The surface of the target that this binder covered was mostly helical and largely nonpolar: leucine, isoleucine, valine and alanine side chains, with a few aromatic ones, lay beside acidic residues in one region and basic residues in another, and loops added exposed backbone. It belonged to the P2X purinoreceptor 7 intracellular domain-containing protein from Clupeocephala, a large group of bony fishes, and the sequence used may be only one domain of it. The binder was a minibinder of 68 residues. Every structure and every ranking described here came from a prediction model, and none was measured.

Target sequence: MFFALVPVVWGEERVGNTTWCRCGGCPPMPTVSESICCQEAGLEHVLRGHSCITVECTFSILCREVDVLEVAMLSLKDVRAESLDLFRLTAYRQFTLWARGHLGKKNRIPIPACVVSAIRAVFPSPEYRGFEYAYIYDDF
Starting binder: GSRRAMTDSERQAFMDFIAAAYELVEARRSGTFDPEQREAIRNIFRDMFDKFRDFFRDFFDWFNEWFQ

Predicted starting complex, target first:
């Protein structure tokens, strides 16, 4: 029985691989909730027939252009974070507004792995703290 | 906590910002970027932020849980 247990969480098989990726742009992710491809995230209206959302023009404008993100950052209440961290936060916010058009209080909104990868490729941490800063408390 | 969709006014303000962002990038790439154009875009985003005040507050709280 020690190996006969099927993971209780459907999708545990997604962790550590990219077999679920249909867009070609997803890296392996450390949790089930992060192991989501843009092709399966209900994004048909912004994908517009592209294989990956990260090659769509508006994605690049909102999430990867420094000049655009600088303007968007000026709206944040207290700008005290490191510049690169703030760029990444702003890019994630811009993506969510563009792609979802809504926010839920205290609810997570899935950001596809390909999107996370594309944004972090442009705005990496100077001192990469890696994967442990990606995982979250198990509280709610 | 239920999800909140953008109002029509908020959606239009965001669409205006997207259009301005395209112009900003095109002007930079063509070498025609100027301060007046930059200031106009900042005013558009400031107007968007004012309409989105509560929306941004809830959004910012949500993202803080993600980016730790």
């Amino acid at each position: 029985m020690f190996f006969a247990l099927v993971p209780v969480v459907w999708g545990e098989e997604r962790v550590g691989n990219t077999t679920w990726c249909r867009c070609g742009g997803c890296p392996p992710m450390p949790t089930v909730s992060e192991s989501i491809c843009c092709q399966e995230a209900g994004l048909e209206h912004v994908l517009r027939g592209h294989s990956c959302i990260t090659v769509e023009c508006t994605f690049s404008i909102l999430c990867r252009e420094v000049d655009v993100l600088e303007v968007a950052m000026l709206s944040l209440k207290d700008v005290r974070a490191e510049s690169l961290d703030l760029f990444r936060l702003t890019a994630y916010r811009q993506f969510t507004l563009w792609a979802r058009g809504h926010l839920g209080k205290k609810n997570r909104i899935p950001i596809p792995a390909c999107v996370v990868s594309a944004i972090r490729a442009v705005f990496p941490s100077p001192e990469y703290r890696g994967f442990e800063y990606a995982y979250i408390y198990d509280d709610f | 906590g239920s999800r909140r969709a953008m109002t029509d006014s908020e959606r239009q303000a965001f669409m205006d910002f997207i259009a301005a962002a395209y112009e900003l990038v095109e002007a930079r790439r063509s070498g025609t970027f100027d301060p007046e154009q930059r200031e106009a875009i900042r005013n558009i985003f400031r107007d968007m932020f004012d309409k989105f005040r509560d929306f941004f507050r809830d959004f910012f709280d949500w993202f803080n849980e993600w980016f730790q």

In the starting model, a short N-terminal loop and two helices of the binder met the target. On the binder's first helix, F17, I18, A21, L24 and V25 covered the target's I61, L62 and V68, while Y22 sat over the target's C57, T58 and I61. R28 and R29 paired with the target's acidic E65, and R28 also with D67. The second helix brought a row of phenylalanines, from F45 to F67, against target residues that included V71, S75, L76, L89, R93 and L97. In the loop, binder R4 and M6 made backbone hydrogen bonds with the target's L103 and G101. This was the first current lead, and each variant was compared with the lead of its moment.

The first variant carried Q68→N at the binder's C-terminus, where Q68 had no steady contact with the target. Its predicted affinity was essentially unchanged, so the starting design remained the current lead. In a shifted pose, the backbone of N68 hydrogen-bonded to the target's R88 and R120, and its side chain rested against Y128. These new contacts brought no visible benefit, perhaps because a chain end is usually mobile.

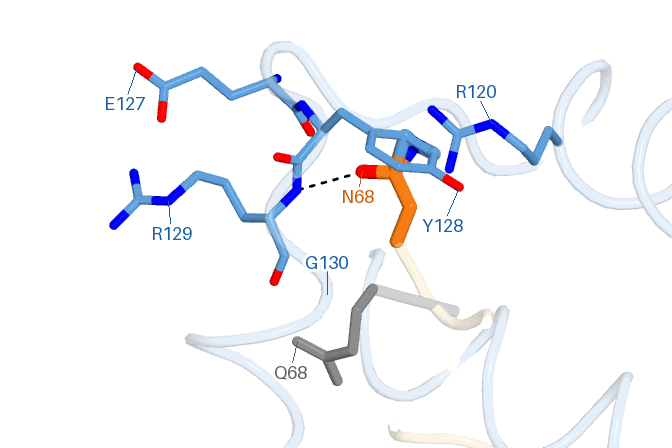
Close-up of Q68→N, with the old side chain in gray, the new one in orange and target residues, among them R120 and Y128, in blue; the old binder is laid onto the new pose. In every panel, a dashed line is a polar contact in that particular model; the text follows the consensus of the predictions, so the two can differ.

Next came Y22→F, on the first helix. Y22 lay against the target's C57, T58 and I61 and hydrogen-bonded to both the backbone and the side chain of T58. By the score the variant was neither superior nor inferior, and the current lead was kept. F22 held all three packing contacts and lost only the hydrogen bonds, which suggests that the aromatic ring counted for more here than the hydroxyl.

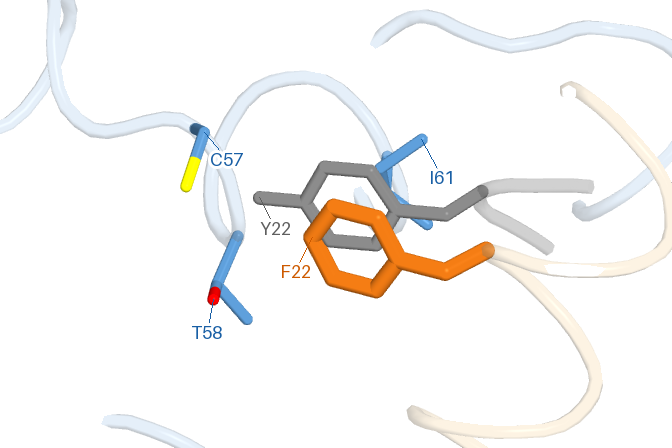
Close-up of Y22→F beside the target's C57, T58 and I61.

The swap F14→L changed a first-helix residue that had rested on the target's L97 and W98. This variant outperformed its parent in silico and became the current lead. L14 kept L97 but gave up W98, and the pose shifted: binder L24 now also reached V71, F45 reached V68 and F49 reached L76, while some loop contacts were lost. A likely reason is that the smaller side chain let the helices settle closer to the target's aliphatic residues.

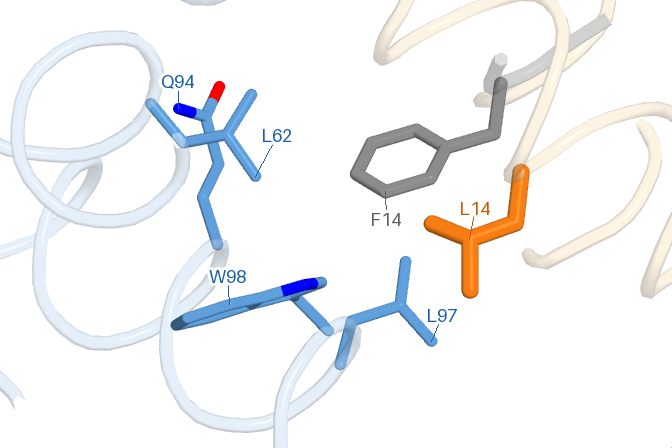
Close-up of F14→L, with the target's L62, Q94, L97 and W98.

Two swaps were then made together, V25→W on the first helix and F55→M on the second. V25 had touched the target's I61 and E65; F55 had covered T96 and L97. The pair was expected to hurt binding, and the current lead stood. Both new side chains kept their predecessors' contacts, but binder I18 lost its hold on L62. The bulk of tryptophan may have caused that, though the two swaps cannot be judged separately.

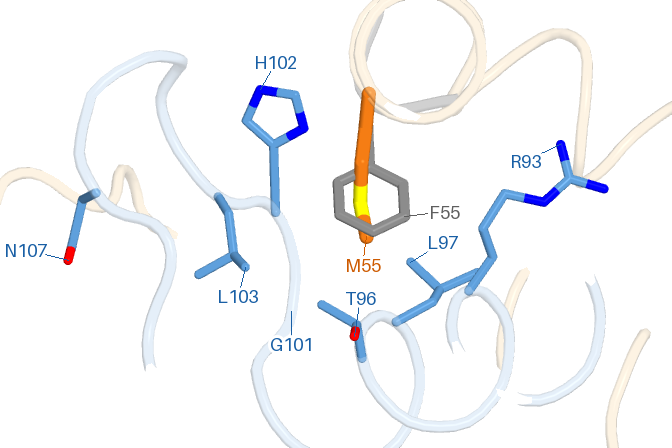
Close-up of F55→M near the target's T96, L97 and L103.

L24→F enlarged a nonpolar side chain that, in the current lead, lay against the target's D67, V68 and V71. The variant was inferior by the score and was not carried forward. F24 kept only D67, losing both valines, and binder F45 lost V68 as well. The larger ring probably fitted poorly where leucine had fitted.

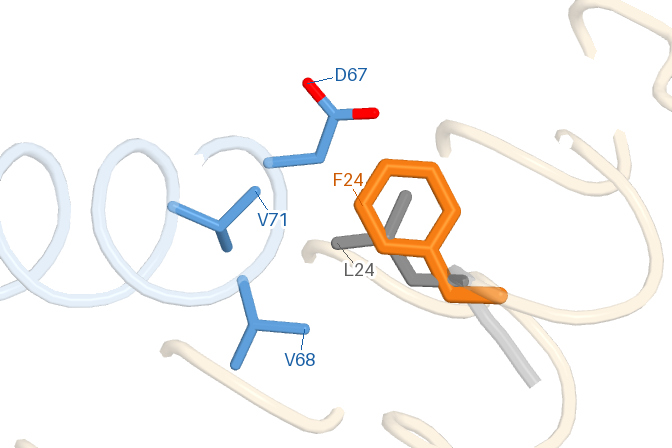
Close-up of L24→F with the target's D67, V68 and V71.

In the binder's loop, M6 rested on the target's G101, and the next variant carried M6→L. Its predicted affinity fell sharply, leaving the lead as it was. L6 still met G101, although the pose moved. The swap exchanged one nonpolar side chain for another, and the contacts do not explain so large a loss.

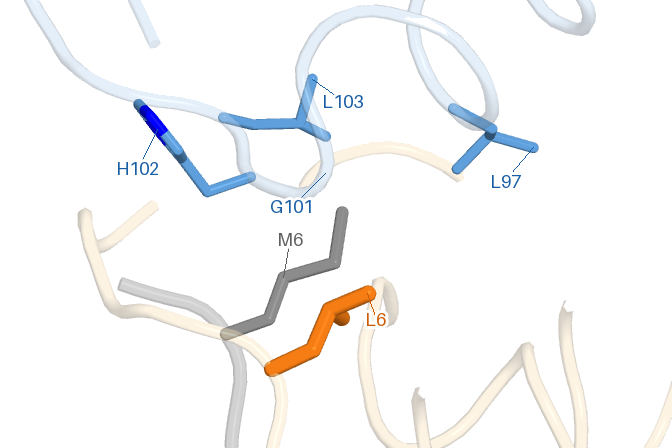
Close-up of M6→L, with the target's L97, G101, H102 and L103.

The following variant paired L14→A with F45→Y. Before the change, L14 touched the target's L97, and F45 on the second helix covered V68, V71 and A72. Together the swaps underperformed badly in silico, and the lead did not change. A14 reached nothing steadily, and Y45 kept only V71. Lost nonpolar contact at both positions is the probable cause, but the share of each is unknown.

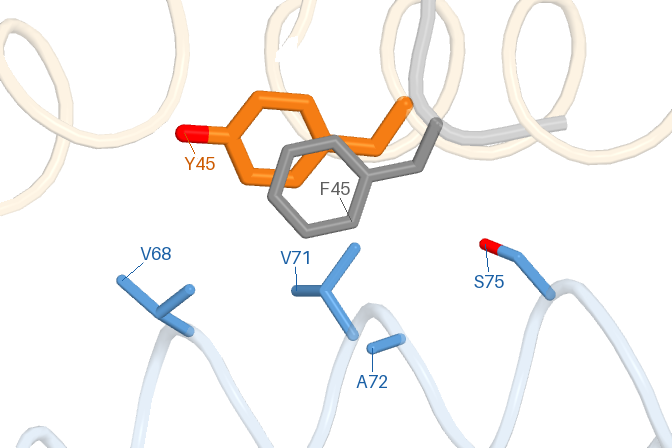
Close-up of F45→Y, with the target's V68, V71, A72 and S75.

L24→R and F55→W were also tried as a pair. L24 still lay on the target's D67, V68 and V71, and F55 on T96 and L97. The double variant was far inferior by the score, so the lead was retained. The model gave no dependable placement for the binder, and hence no new contacts to read. A charged side chain facing two valines is a plausible culprit, even with acidic D67 nearby, but the tryptophan cannot be cleared.

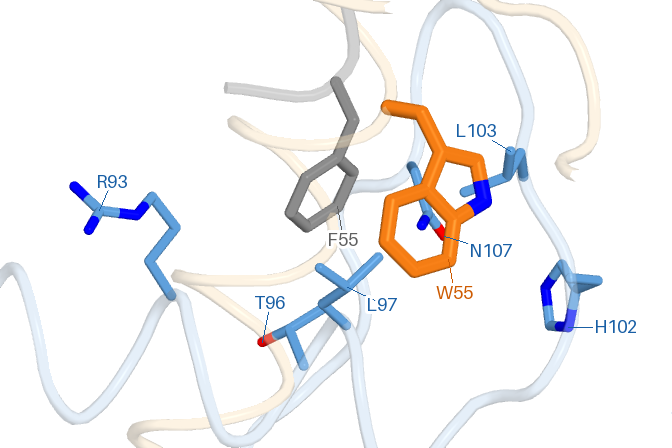
Close-up of F55→W, the variant laid onto the earlier design's pose, with the target's R93, T96, L97 and L103.

F52→M replaced an aromatic residue of the second helix that touched the target's L97. This swap was expected to hurt, and it was set aside. M52 still met L97, but the pose shifted and neighboring F55 lost T96. Methionine is nonpolar too, so the loss may reflect the missing ring; the contacts at position 52 itself do not show why.

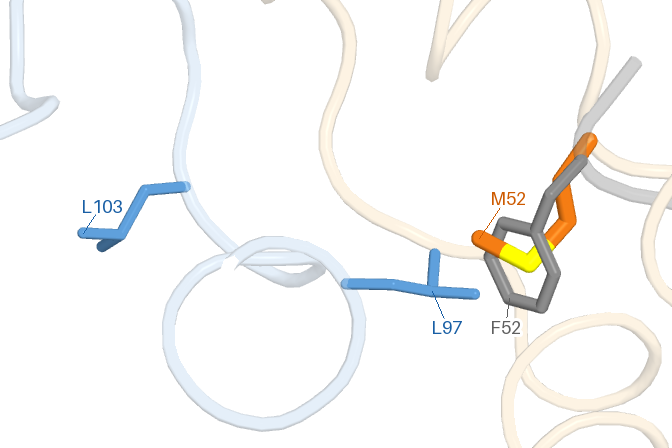
Close-up of F52→M, with the target's L97 and L103.

Position 24 was then changed alone, by L24→N, with the leucine again lying on the target's D67, V68 and V71. Predicted affinity fell steeply, and the current lead held its place. Once more the prediction settled on no reliable pose. With no second swap to share the blame, this points to the cost of putting a polar side chain where the target offers mainly valine.

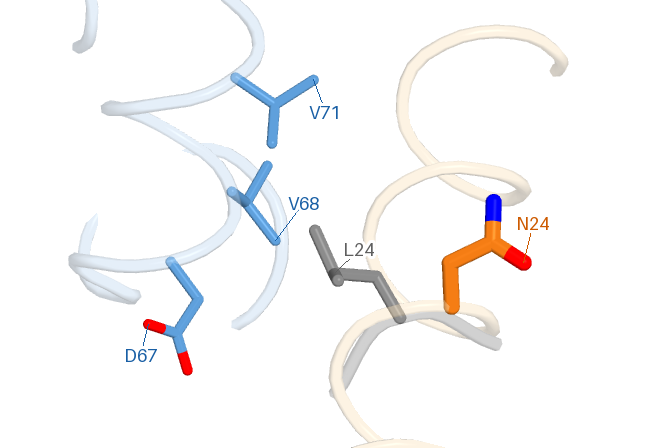
Close-up of L24→N, the variant laid onto the earlier design's pose, with the target's D67, V68 and V71.

Another first-helix variant combined Y22→A with R28→G. Y22 had its packing on the target's C57, T58 and I61 and its hydrogen bonds to T58, and R28 formed a salt bridge with D67. The pair underperformed by a wide margin in silico and was dropped. No trustworthy interface was predicted. The variant removed both a large aromatic side chain and a positive charge, either of which could have mattered.

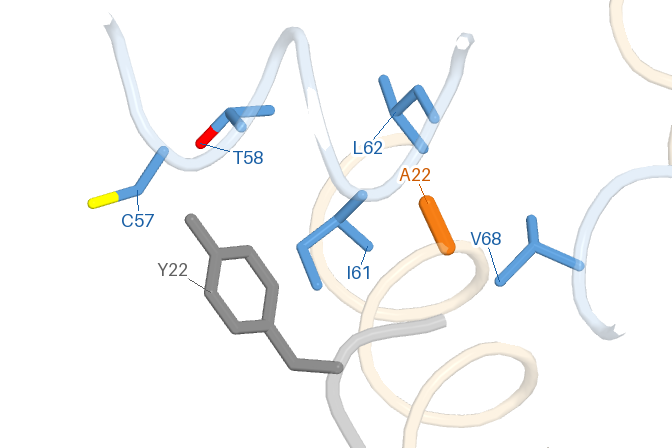
Close-up of Y22→A, the variant laid onto the earlier design's pose, with the target's C57, T58 and I61.

R46→V altered a second-helix residue that had only grazed the target's S75. The score barely separated this variant from its parent, which remained the current lead. V46 sat more firmly against S75, but a small, polar serine probably offered a nonpolar side chain little to gain.

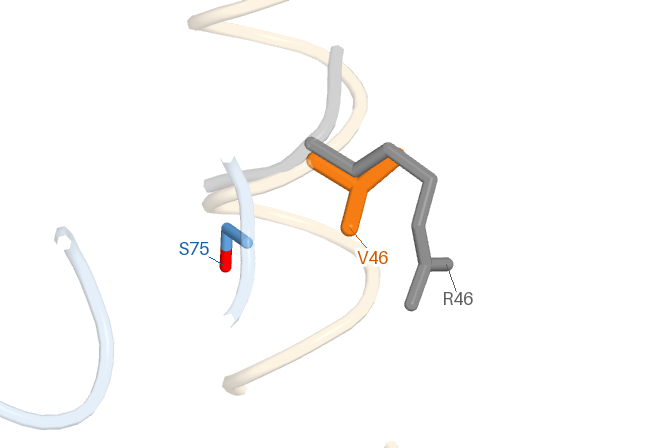
Close-up of R46→V beside the target's S75.

F45→I and F56→I shortened two second-helix phenylalanines at once. F45 had covered the target's V68, V71 and A72, and F56 had lain on R93 and L97. The double variant was inferior by the score, and the lead was unchanged. I45 retained only V71, while I56 made just a marginal contact with R93. Isoleucine, smaller and without a ring, probably covered too little surface, though the damage cannot be divided between the two positions.

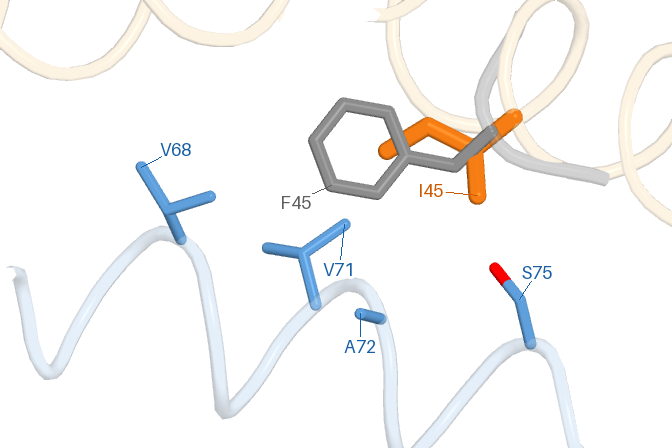
Close-up of F45→I, with the target's V68, V71, A72 and S75.

L24→E was joined by F55→Y in the next variant, replacing the leucine over the target's D67, V68 and V71 and the phenylalanine over T96 and L97. Predicted affinity dropped heavily, and neither swap was kept. Again the model could not place the binder with any certainty. Glutamate would bring a negative charge close to acidic D67 as well as to the valines, but the tyrosine's part remains unresolved.

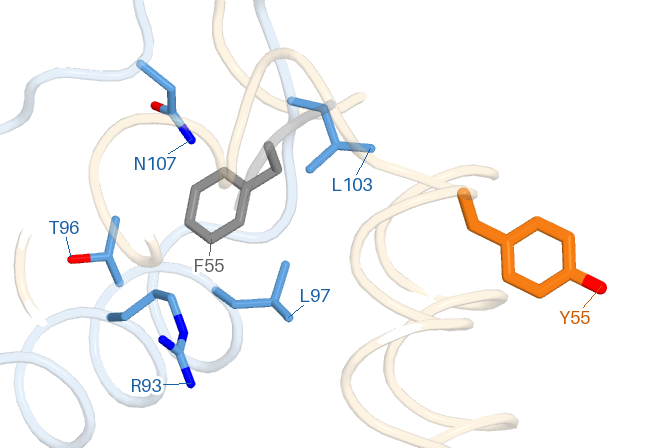
Close-up of F55→Y, the variant laid onto the earlier design's pose, with the target's R93, T96, L97 and L103.

F67→Y added a hydroxyl near the end of the second helix, where F67 now rested on the target's F131. The variant neither outperformed nor underperformed the current lead in silico, so the lead stayed. Y67 turned to faint contacts with Y92, I111, Y128 and G130. Elsewhere, binder D61 gained a salt bridge with K105 and L24 lost V71, changes that may have offset each other.

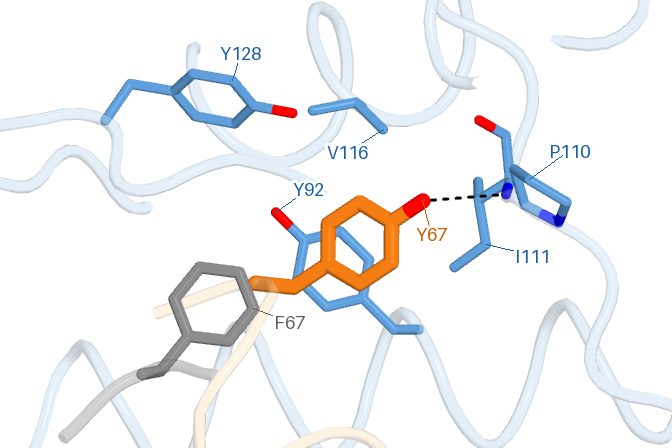
Close-up of F67→Y, the old binder laid onto the new pose, with the target's Y92, I111 and Y128.

R3→K in the loop was combined with F67→R at the far end of the binder. R3 had made only slight contact with the target's H102, L103 and G104, and F67 had rested on F131. Predicted affinity rose, and the variant became the current lead. The side chain of K3 hydrogen-bonded to the backbone of R100 and lay against L103. R67 met F140 but came near R88, a like charge that would not be expected to help. The new loop contacts are therefore the more plausible source of the gain, though the pose shifted and the swaps were never separated.

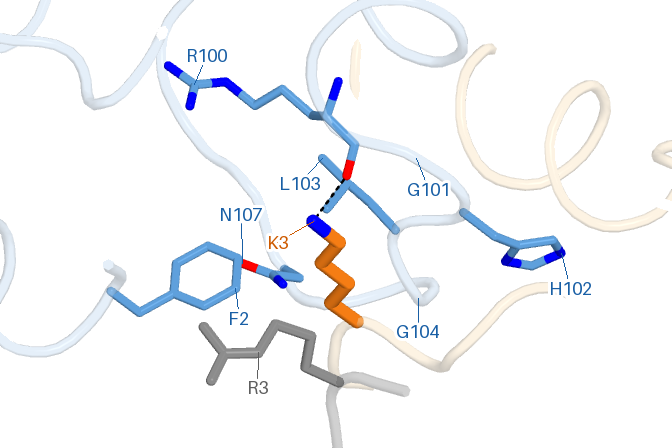
Close-up of R3→K, with the target's R100, H102, L103 and G104.

On this new background, L14→V trimmed the leucine resting on the target's L97. The variant was inferior by the score, and its parent was kept. V14 still reached L97, but K3 lost both its hydrogen bond to R100 and its contact with L103, while the backbone bond of R4 moved from H102 to L103. The shorter side chain may have supported the pose less well.

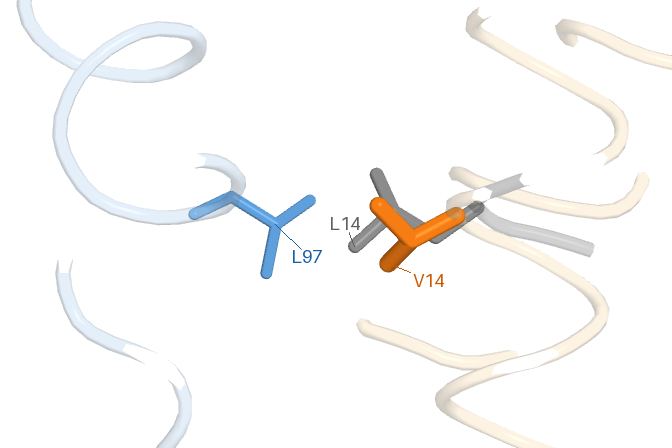
Close-up of L14→V beside the target's L97.

M48→L and F56→W changed the second helix together. M48 had only skimmed the target's L97, whereas F56 covered L76, R93 and L97. The pair was expected to hurt, and the current lead remained in place. L48 touched L97 as lightly as before. W56 kept R93 and L97 but lost L76, and binder F49 lost A72. The larger tryptophan may have fitted less well, but the leucine was not tested apart from it.

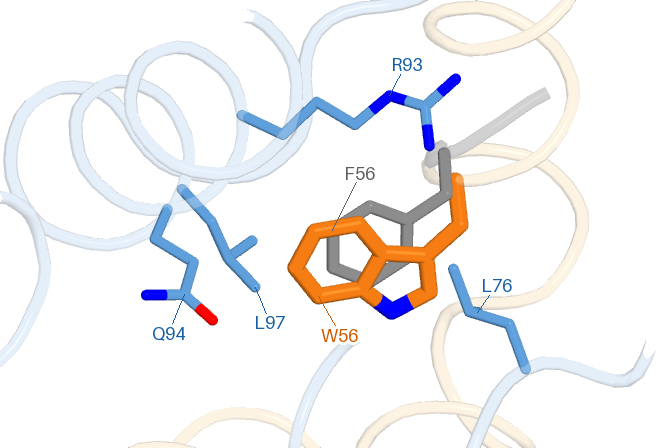
Close-up of F56→W, with the target's L76, R93, Q94 and L97.

The strongest design overall was thus the lead carrying F14→L, R3→K and F67→R. It was predicted to be far superior to the starting binder, with a confidently modelled interface.

Final binder: GSKRAMTDSERQALMDFIAAAYELVEARRSGTFDPEQREAIRNIFRDMFDKFRDFFRDFFDWFNEWRQ

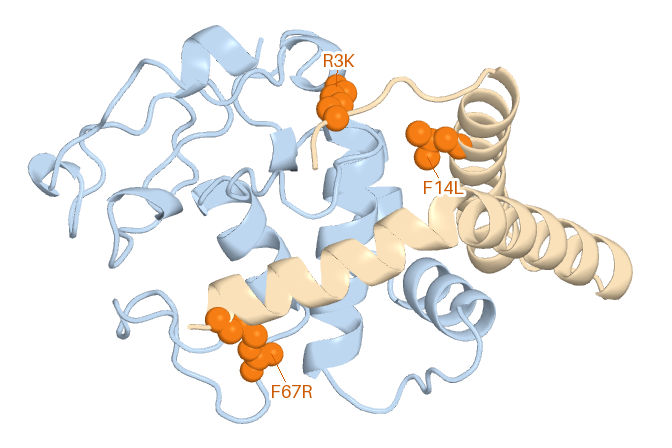
The whole final complex, with the target in pale blue, the binder in pale orange and the side chains that differ from the start as orange spheres.

What this target wanted, as far as the predictions show, was a closely fitted nonpolar surface with a few well-placed polar contacts. On the binder's first helix, the predictions favor leucine at position 14, against the target's L97: phenylalanine and valine both scored lower, and alanine failed in company with another swap. They also favor leucine at 24, over D67, V68 and V71. Phenylalanine was worse there and asparagine much worse on its own, while arginine and glutamate failed in pairs, so polar or charged side chains are best avoided. At 22, an aromatic ring over C57, T58 and I61 appears sufficient, with or without the hydroxyl. R28, beside acidic D67, is a sensible positive charge to keep, though its importance was never isolated.

On the second helix, the predictions favor phenylalanine at 52, against L97 and H102. F45, F55 and F56 also covered nonpolar target surface, and every variant that replaced one of them scored lower, but always alongside another swap, so keeping them is the cautious choice rather than a proven need. Positions 46 and 68 tolerated change and offer little leverage.

In the loop, M6 is best left alone, even though its contacts do not reveal why. Lysine at 3, reaching the backbone of R100, and arginine at 67, near F140, are favored only as a pair. The broader lesson is to match the size of each nonpolar side chain to the surface it meets, and to keep polar groups where the target offers a partner.